A binder at this site on a Shewanella N-acetyltransferase has to satisfy mixed chemistry: charged side chains and exposed loop backbone, which need polar partners once water is displaced, lie beside hydrophobic patches. The structures and outcomes here are all computed predictions, plausible but never measured.

Target sequence: MQSIRPVLKSELADVFQLEQAIFGDHCYPDFFFRQGFDCWPEHFLVAIDDGGKLLGYVLCAQSGDPTCMWILSVAVSEQARGRGIGKQLIQQCLSQIPPLVKRVDLTVDPHNPAHGLYQRLGFVDTAFEADYFGAGSDRVVMSYHCR

Starting minibinder, 94 residues: GNRALDDFFAIVEDAEDLPEDSRRRLRRFLREQERAGGFQVEAATPEKLRLLRDLLRVARREARREGDRRMLARVRRGALYRRELAVAAALADD

A model of the two together, with the target as the first chain:
């Protein structure tokens, strides 16, 4: 009952509204999504239901290393949970990575439950950033190694 | 002790324009984190995500009012944690 495809320019306002609904005062700004669309439109995917309602998104961006892309953000509406949409968004994003790209990276707090969920999706730890500024600021770089 | 939890408790008790039922819900949430041995939200239910959002909102407002840079940094780290917890909830569904 849903499709996953590149975002349309006309849908960016809906993506920002979804971002605000999920993340509140700490959401990414609207220009983040406009720049993501302008720079990497083929790797900015949305999940849309049959009625055209936005269920979630993933944004994957090219790094300065031509063999590496980064997942910058993923979100799924609370109303769309329980349907595997978050997993489908990430899996679809990974399935269409260009052949020259050898890995997809992200960062996550190693104590956050998301870390284990990324591991189940095939991401592995590749770097650690020690906590230099206080407890709870540790970051792990995780990588999905492409074919 | 846990200085982050102590600081959040103080903010929740001292915030003057916080409705009493909101204060009670946030106090209860903080006591749950204290009993768990630290500020950890193991399961990202919608209720817990909302409580964490509300806590961080109150803390940011009070820290800005008082120029408390340490609490502002703690709020930013908490917001990133909450953001990733919402992602975890989205990934954990069937």
């Amino acid at each position: 009952m849903q499709s996953i495809r590149p975002v349309l320019k006309s849908e960016l306002a809906d993506v920002f509204q979804l971002e605000q609904a999920i993340f509140g005062d700490h959401c990414y700004p609207d220009f983040f999504f406009r720049q993501g669309f302008d720079c990497w439109p083929e790797h900015f995917l949305v999940a849309i239901d049959d009625g055209g309602k936005l269920l979630g998104y993933v944004l994957c961006a090219q790094s300065g290393d031509p063999t590496c892309m980064w997942i910058l953000s993923v979100a799924v509406s609370e109303q769309a949970r329980g349907r595997g949409i978050g997993k489908q968004l990430i899996q679809q994003c990974l399935s269409q990575i260009p052949p020259l790209v050898k890995r997809v990276d992200l960062t996550v707090d190693p104590h956050n439950p998301a870390h284990g969920l990324y591991q189940r999706l095939g991401f592995v730890d590749t770097a650690f950033e020690a906590d230099y500024f206080g407890a709870g600021s540790d970051r792990v770089v995780m990588s999905y190694h492409c074919r | 002790g846990n200085r982050a939890l102590d600081d959040f408790f103080a903010i929740v008790e001292d915030a003057e324009d916080l409705p009493e039922d909101s204060r009670r819900r946030l106090r209860r949430f903080l006591r749950e984190q204290e009993r768990a041995g630290g500020f950890q939200v193991e399961a990202a239910t919608p209720e817990k995500l909302r409580l964490l959002r509300d806590l961080l909102r109150v803390a940011r407002r009070e820290a800005r009012r008082e120029g408390d840079r340490r609490m502002l940094a703690r709020v930013r780290r908490g917001a990133l944690y909450r953001r990733e917890l919402a992602v975890a909830a989205a990934l954990a569904d069937d």

Every substitution is in the binder. Each variant is built from and compared with the working design, meaning the best so far, and only improvements carry forward.

## Variant 1: Arg83Leu

Arg83, on helix 4, forms a salt bridge with target Glu19, hydrogen-bonds to Ser73 and lies against Phe23 and Tyr28. The model flags Arg83Leu for a possible large affinity loss. No reliable binding pose emerges, probably because leucine can make neither polar interaction.

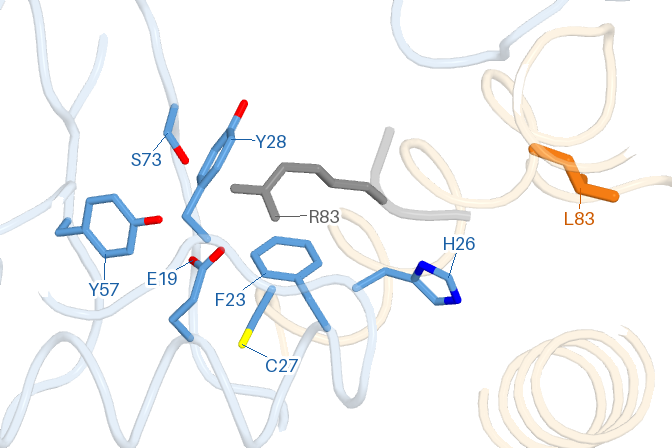
Arg83Leu overlaid on the earlier pose, with the old side chain gray, the new one orange and target residues, including Glu19, Phe23, Tyr28 and Ser73, blue. In every panel, a dashed line is a polar contact in that particular model; the text counts only contacts that most of the models share.

## Variant 2: Ala88Ile

Ala88, on helix 4, sits against target Pro113 and Ala114. In this model, Ala88Ile appears to leave the binder far worse at binding. Its placement becomes uncertain; a β-branched side chain may fit poorly here.

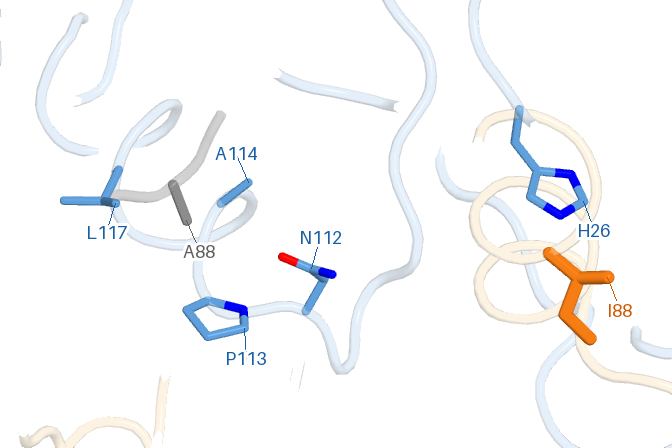
Ala88Ile overlaid on the earlier pose, near target Pro113, Ala114 and Leu117.

## Variant 3: Arg60Tyr, Tyr81Pro, Ala90Val

Arg60, on helix 3, pairs with target Asp25 and touches His26. On helix 4, Tyr81 contacts target Asp109 and Asn112, and Ala90 meets target Val76. Predicted target engagement is sharply reduced, with no dependable pose. Proline within a helix is a natural suspect, but the three effects cannot be separated.

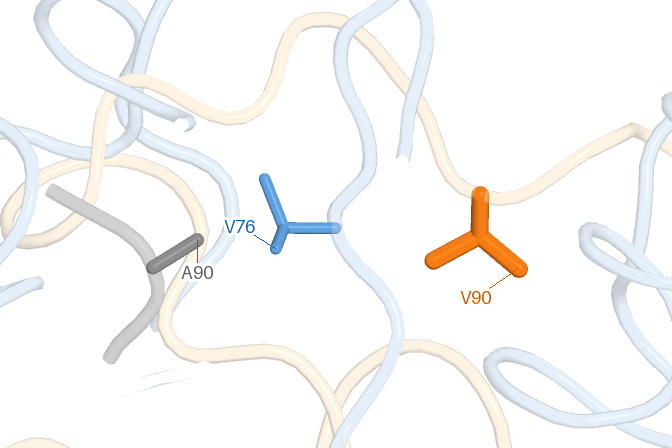
Ala90Val overlaid on the earlier pose, beside target Val76.

## Variant 4: Tyr81Thr

Besides resting against target Asp109 and Asn112, binder Tyr81 hydrogen-bonds to the latter through its backbone. With threonine, the modelled interaction suffers badly. The complex is poorly defined, perhaps because a short, branched residue cannot replace the ring's packing.

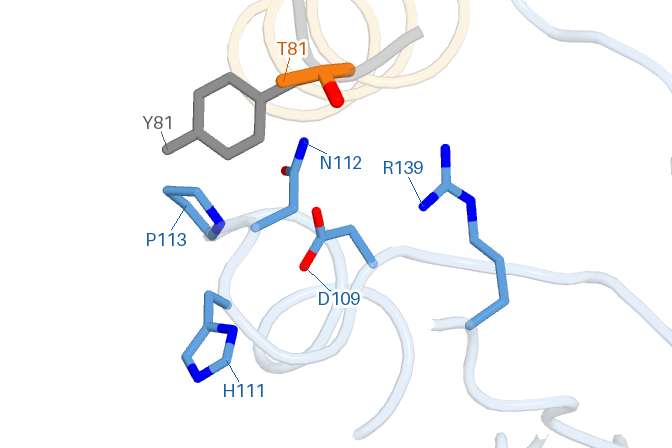
Tyr81Thr near target Asp109, His111 and Asn112.

## Variant 5: Ala88Tyr

An aromatic side chain replaces the methyl group facing target Pro113 and Ala114. Per the model, Ala88Tyr probably leaves recognition about the same, so alanine stays. Tyrosine keeps both contacts and reaches target Leu117, while binder Arg77 picks up target Gly136. Isoleucine's problem therefore seems to be shape more than size.

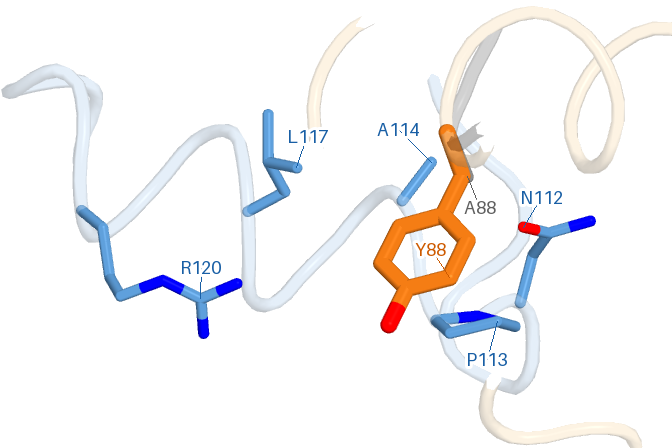
Ala88Tyr near target Pro113, Ala114 and Leu117.

## Variant 6: Tyr81His

A smaller ring replaces the one lying against target Asp109 and Asn112. Introducing Tyr81His greatly lowers predicted affinity. The model cannot place the binder reliably. Together with threonine, this suggests that tyrosine's size or particular chemistry matters.

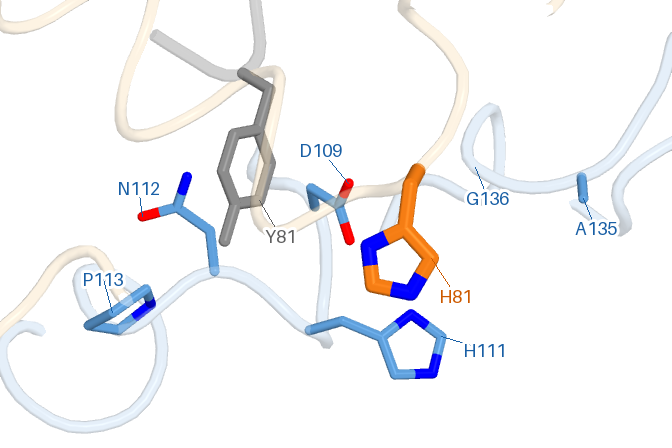
Tyr81His overlaid on the earlier pose, near target Asp109, His111 and Asn112.

## Variant 7: Val75Lys

Val75, on helix 4, only grazes target His26. Val75Lys is flagged for a possible steep loss of computed affinity. There is no trustworthy pose, and so slight an original contact does not explain why.

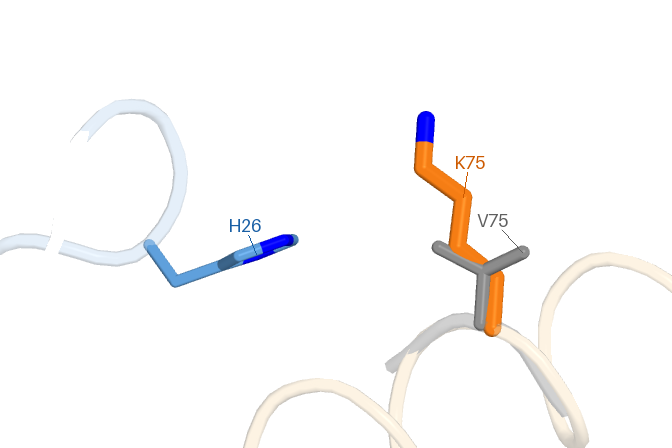
Val75Lys beside target His26.

## Variant 8: Glu42Arg

Glu42, in a binder loop, just brushes target Pro113. In this model, Glu42Arg appears to make binding much worse. The docking becomes uncertain. Charge reversal might disturb the binder itself, but the contacts offer no explanation.

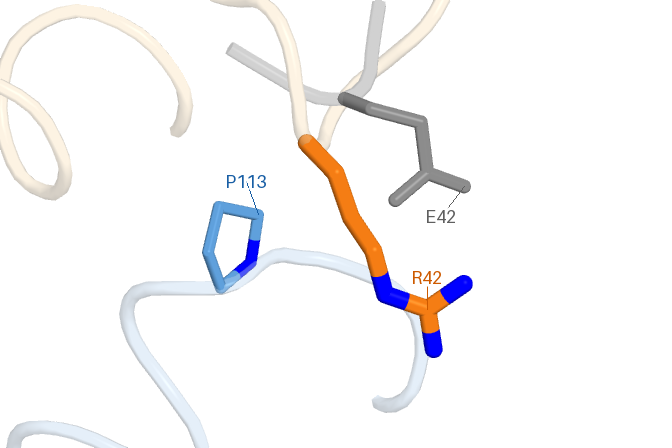
Glu42Arg beside target Pro113.

## Variant 9: Arg57Met

Arg57, on helix 3, lies against target Asp25 and forms a salt bridge with it. The predicted effect of Arg57Met is greatly reduced engagement. No clear pose results, possibly because methionine leaves this acidic loop short of a polar partner.

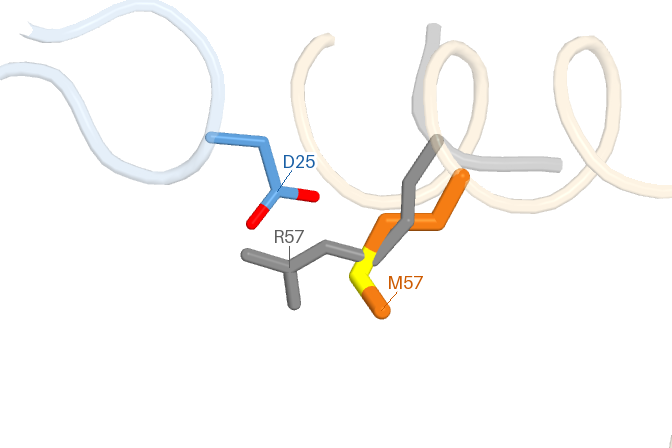
Arg57Met overlaid on the earlier pose, beside target Asp25.

## Variant 10: Glu84Val

Glu84, on helix 4, pairs with target Arg139, hydrogen-bonds to the Asp109 backbone and touches Val108. The computed interaction suffers heavily with Glu84Val. The binding geometry is unresolved, likely because both polar links need the carboxylate.

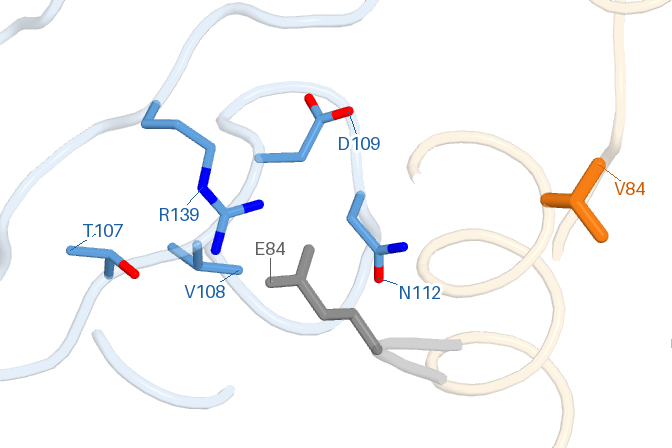
Glu84Val overlaid on the earlier pose, near target Val108, Asp109 and Arg139.

## Variant 11: Arg83Asn

A short amide replaces the arginine that reaches target Glu19, Ser73, Phe23 and Tyr28. Per the model, Arg83Asn probably impairs recognition severely. As with leucine, no convincing pose appears, suggesting that the position needs arginine's combination of reach and charge.

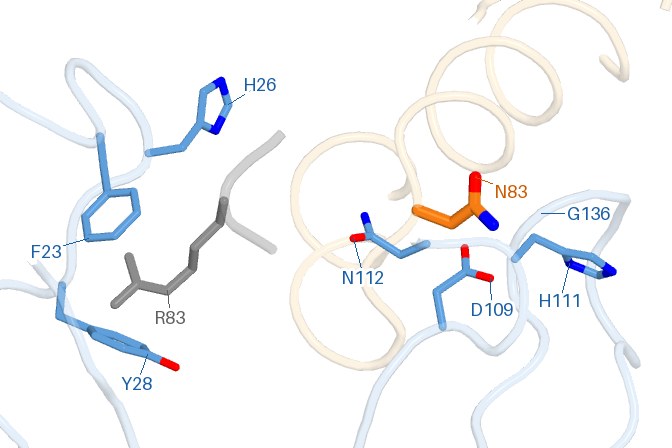
Arg83Asn overlaid on the earlier pose, with target Phe23, His26 and Tyr28.

## Variant 12: Glu84Asp

The acid facing target Val108, Asp109 and Arg139 loses one methylene. Introducing Glu84Asp greatly raises predicted affinity, and this becomes the working design.

Asp84 keeps the salt bridge, hydrogen bond and packing, and adds contact with target Asn112. Along helix 4, Arg76 gains a hydrogen bond to the target Phe133 backbone, Arg77 meets target Gly136 and Val87 meets target Tyr118, while Leu80 loses target Arg139. The shorter acid may let the helix settle closer without giving up its polar anchors.

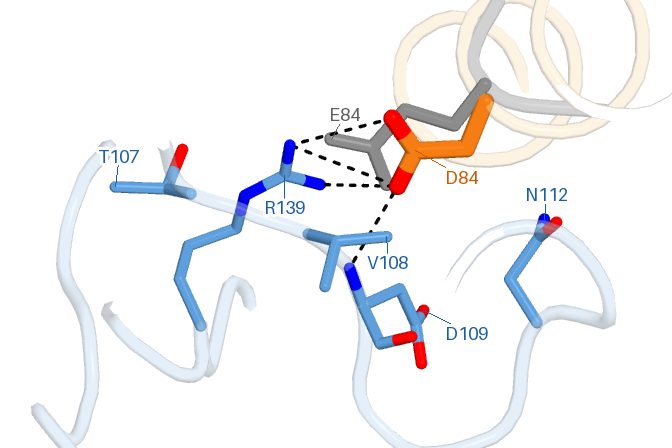
Glu84Asp near target Val108, Asp109, Asn112 and Arg139.

## Variant 13: Glu42Trp, Arg76Met, Ala88Tyr

Glu42 skims target Pro113, Arg76 touches target Phe133 and bonds to its backbone, and Ala88 faces target Pro113 and Ala114. The model flags the combination for a possible large affinity loss, with no settled pose. Ala88Tyr alone is neutral in the starting design, which points toward the other two substitutions without isolating either.

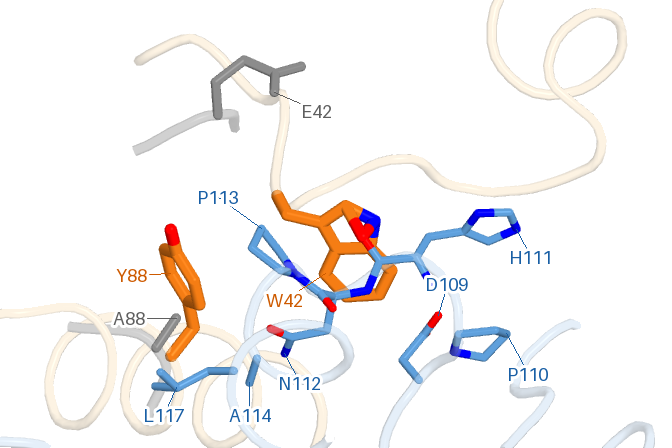
Ala88Tyr and Glu42Trp, with target Pro113, Ala114 and Leu117.

## Variant 14: Asp84His

Asp84 links to target Arg139 and the Asp109 backbone while touching Val108 and Asn112. In this model, Asp84His appears to leave a far weaker binder. Its position is uncertain; like valine, histidine lacks the negative charge that probably anchors this spot.

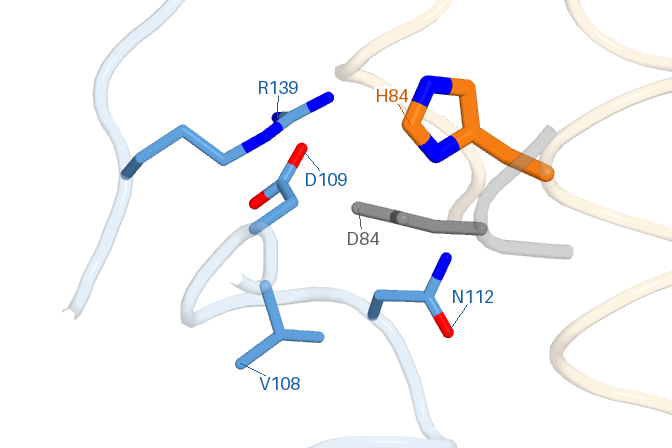
Asp84His near target Val108, Asp109, Asn112 and Arg139.

## Variant 15: Arg57Asn

A neutral amide replaces the arginine paired with target Asp25. Predicted engagement is greatly improved, and Asn57 joins Asp84 in the working design.

Asparagine contacts target Gly24 and Asp25 and hydrogen-bonds to the Asp25 backbone. Binder Arg53 now bonds to the target Ala21 backbone and touches Phe23, and binder Val41 reaches target Pro113, though a backbone hydrogen bond between binder Ala90 and target Gly86 disappears. The salt bridge from position 57 thus looks dispensable. Given methionine's result, what seems to count is hydrogen bonding to the loop, which a compact side chain may do at closer range.

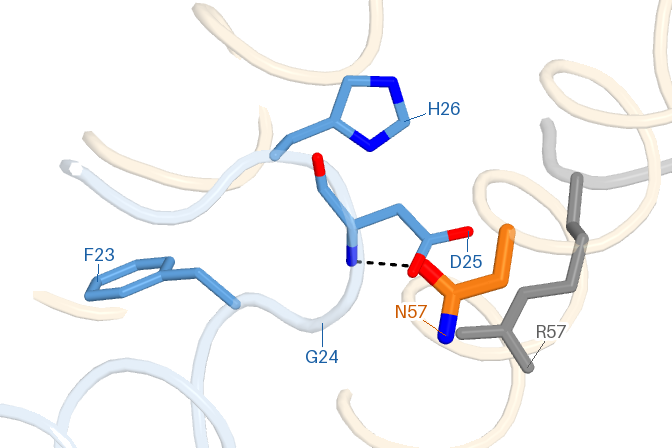
Arg57Asn near target Phe23, Gly24, Asp25 and His26.

## Variant 16: Ala44Leu, Glu62Arg, Leu80Ile

Loop residue Ala44 bonds through its backbone to target Arg81. Glu62, on helix 3, has no consistent target contact, and Leu80, on helix 4, touches target Phe133. The modelled interaction benefits, and all three substitutions are kept.

Leu44 and Ile80 retain those contacts, Arg62 likewise has no lasting partner, and binder Phe39 gains contact with target Pro113. Subtle repacking is plausible, but no single substitution can be credited.

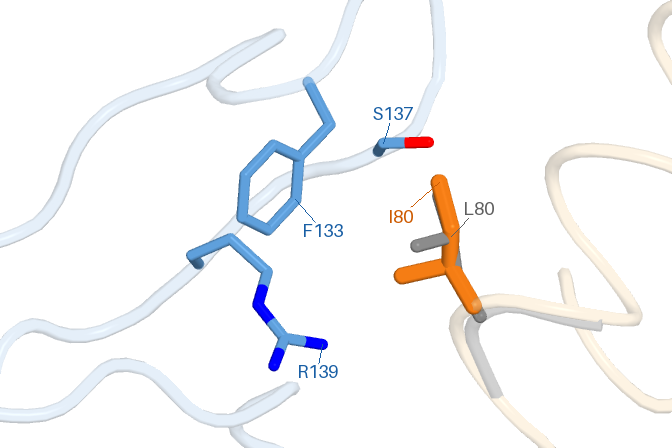
Leu80Ile near target Phe133, Ser137 and Arg139.

## What the predictions favor

The best design carries Ala44Leu, Arg57Asn, Glu62Arg, Leu80Ile and Glu84Asp. It is predicted to bind far better than the start, with a confidently modelled interface.

Its sequence: GNRALDDFFAIVEDAEDLPEDSRRRLRRFLREQERAGGFQVEALTPEKLRLLRDLLNVARRRARREGDRRMLARVRRGAIYRRDLAVAAALADD

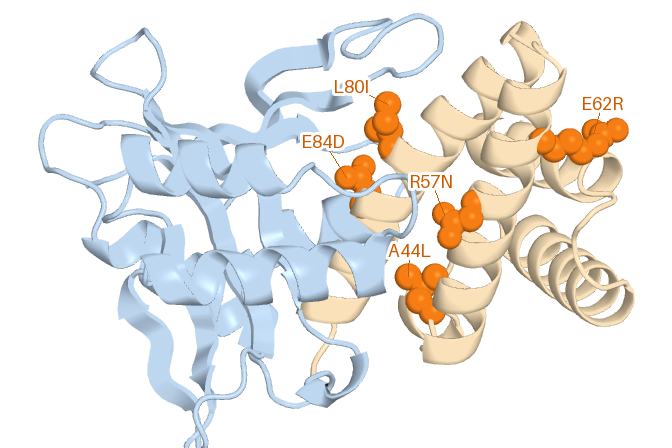
The final complex, with the target pale blue, the binder pale orange and side chains that differ from the start as orange spheres.

Helix 4 carries most of the interface. The predictions favor arginine at binder position 83 for target Glu19 and Ser73, a short acid at 84 for target Arg139, and tyrosine at 81 against target Asp109 and Asn112. Binder Val87 and Leu91, neither of them varied, cover the hydrophobic patch around target Tyr118. On helix 3, a compact hydrogen-bonding residue at 57 suits the target Asp25 backbone, while binder Arg61 supplies a salt bridge to that aspartate.

The predictions argue against removing the charges at binder positions 83 and 84, shrinking Tyr81, or placing methionine at 57 or isoleucine at 88. Lysine at 75 and arginine at 42 are also disfavored, even though both positions lie at the edge of the interface.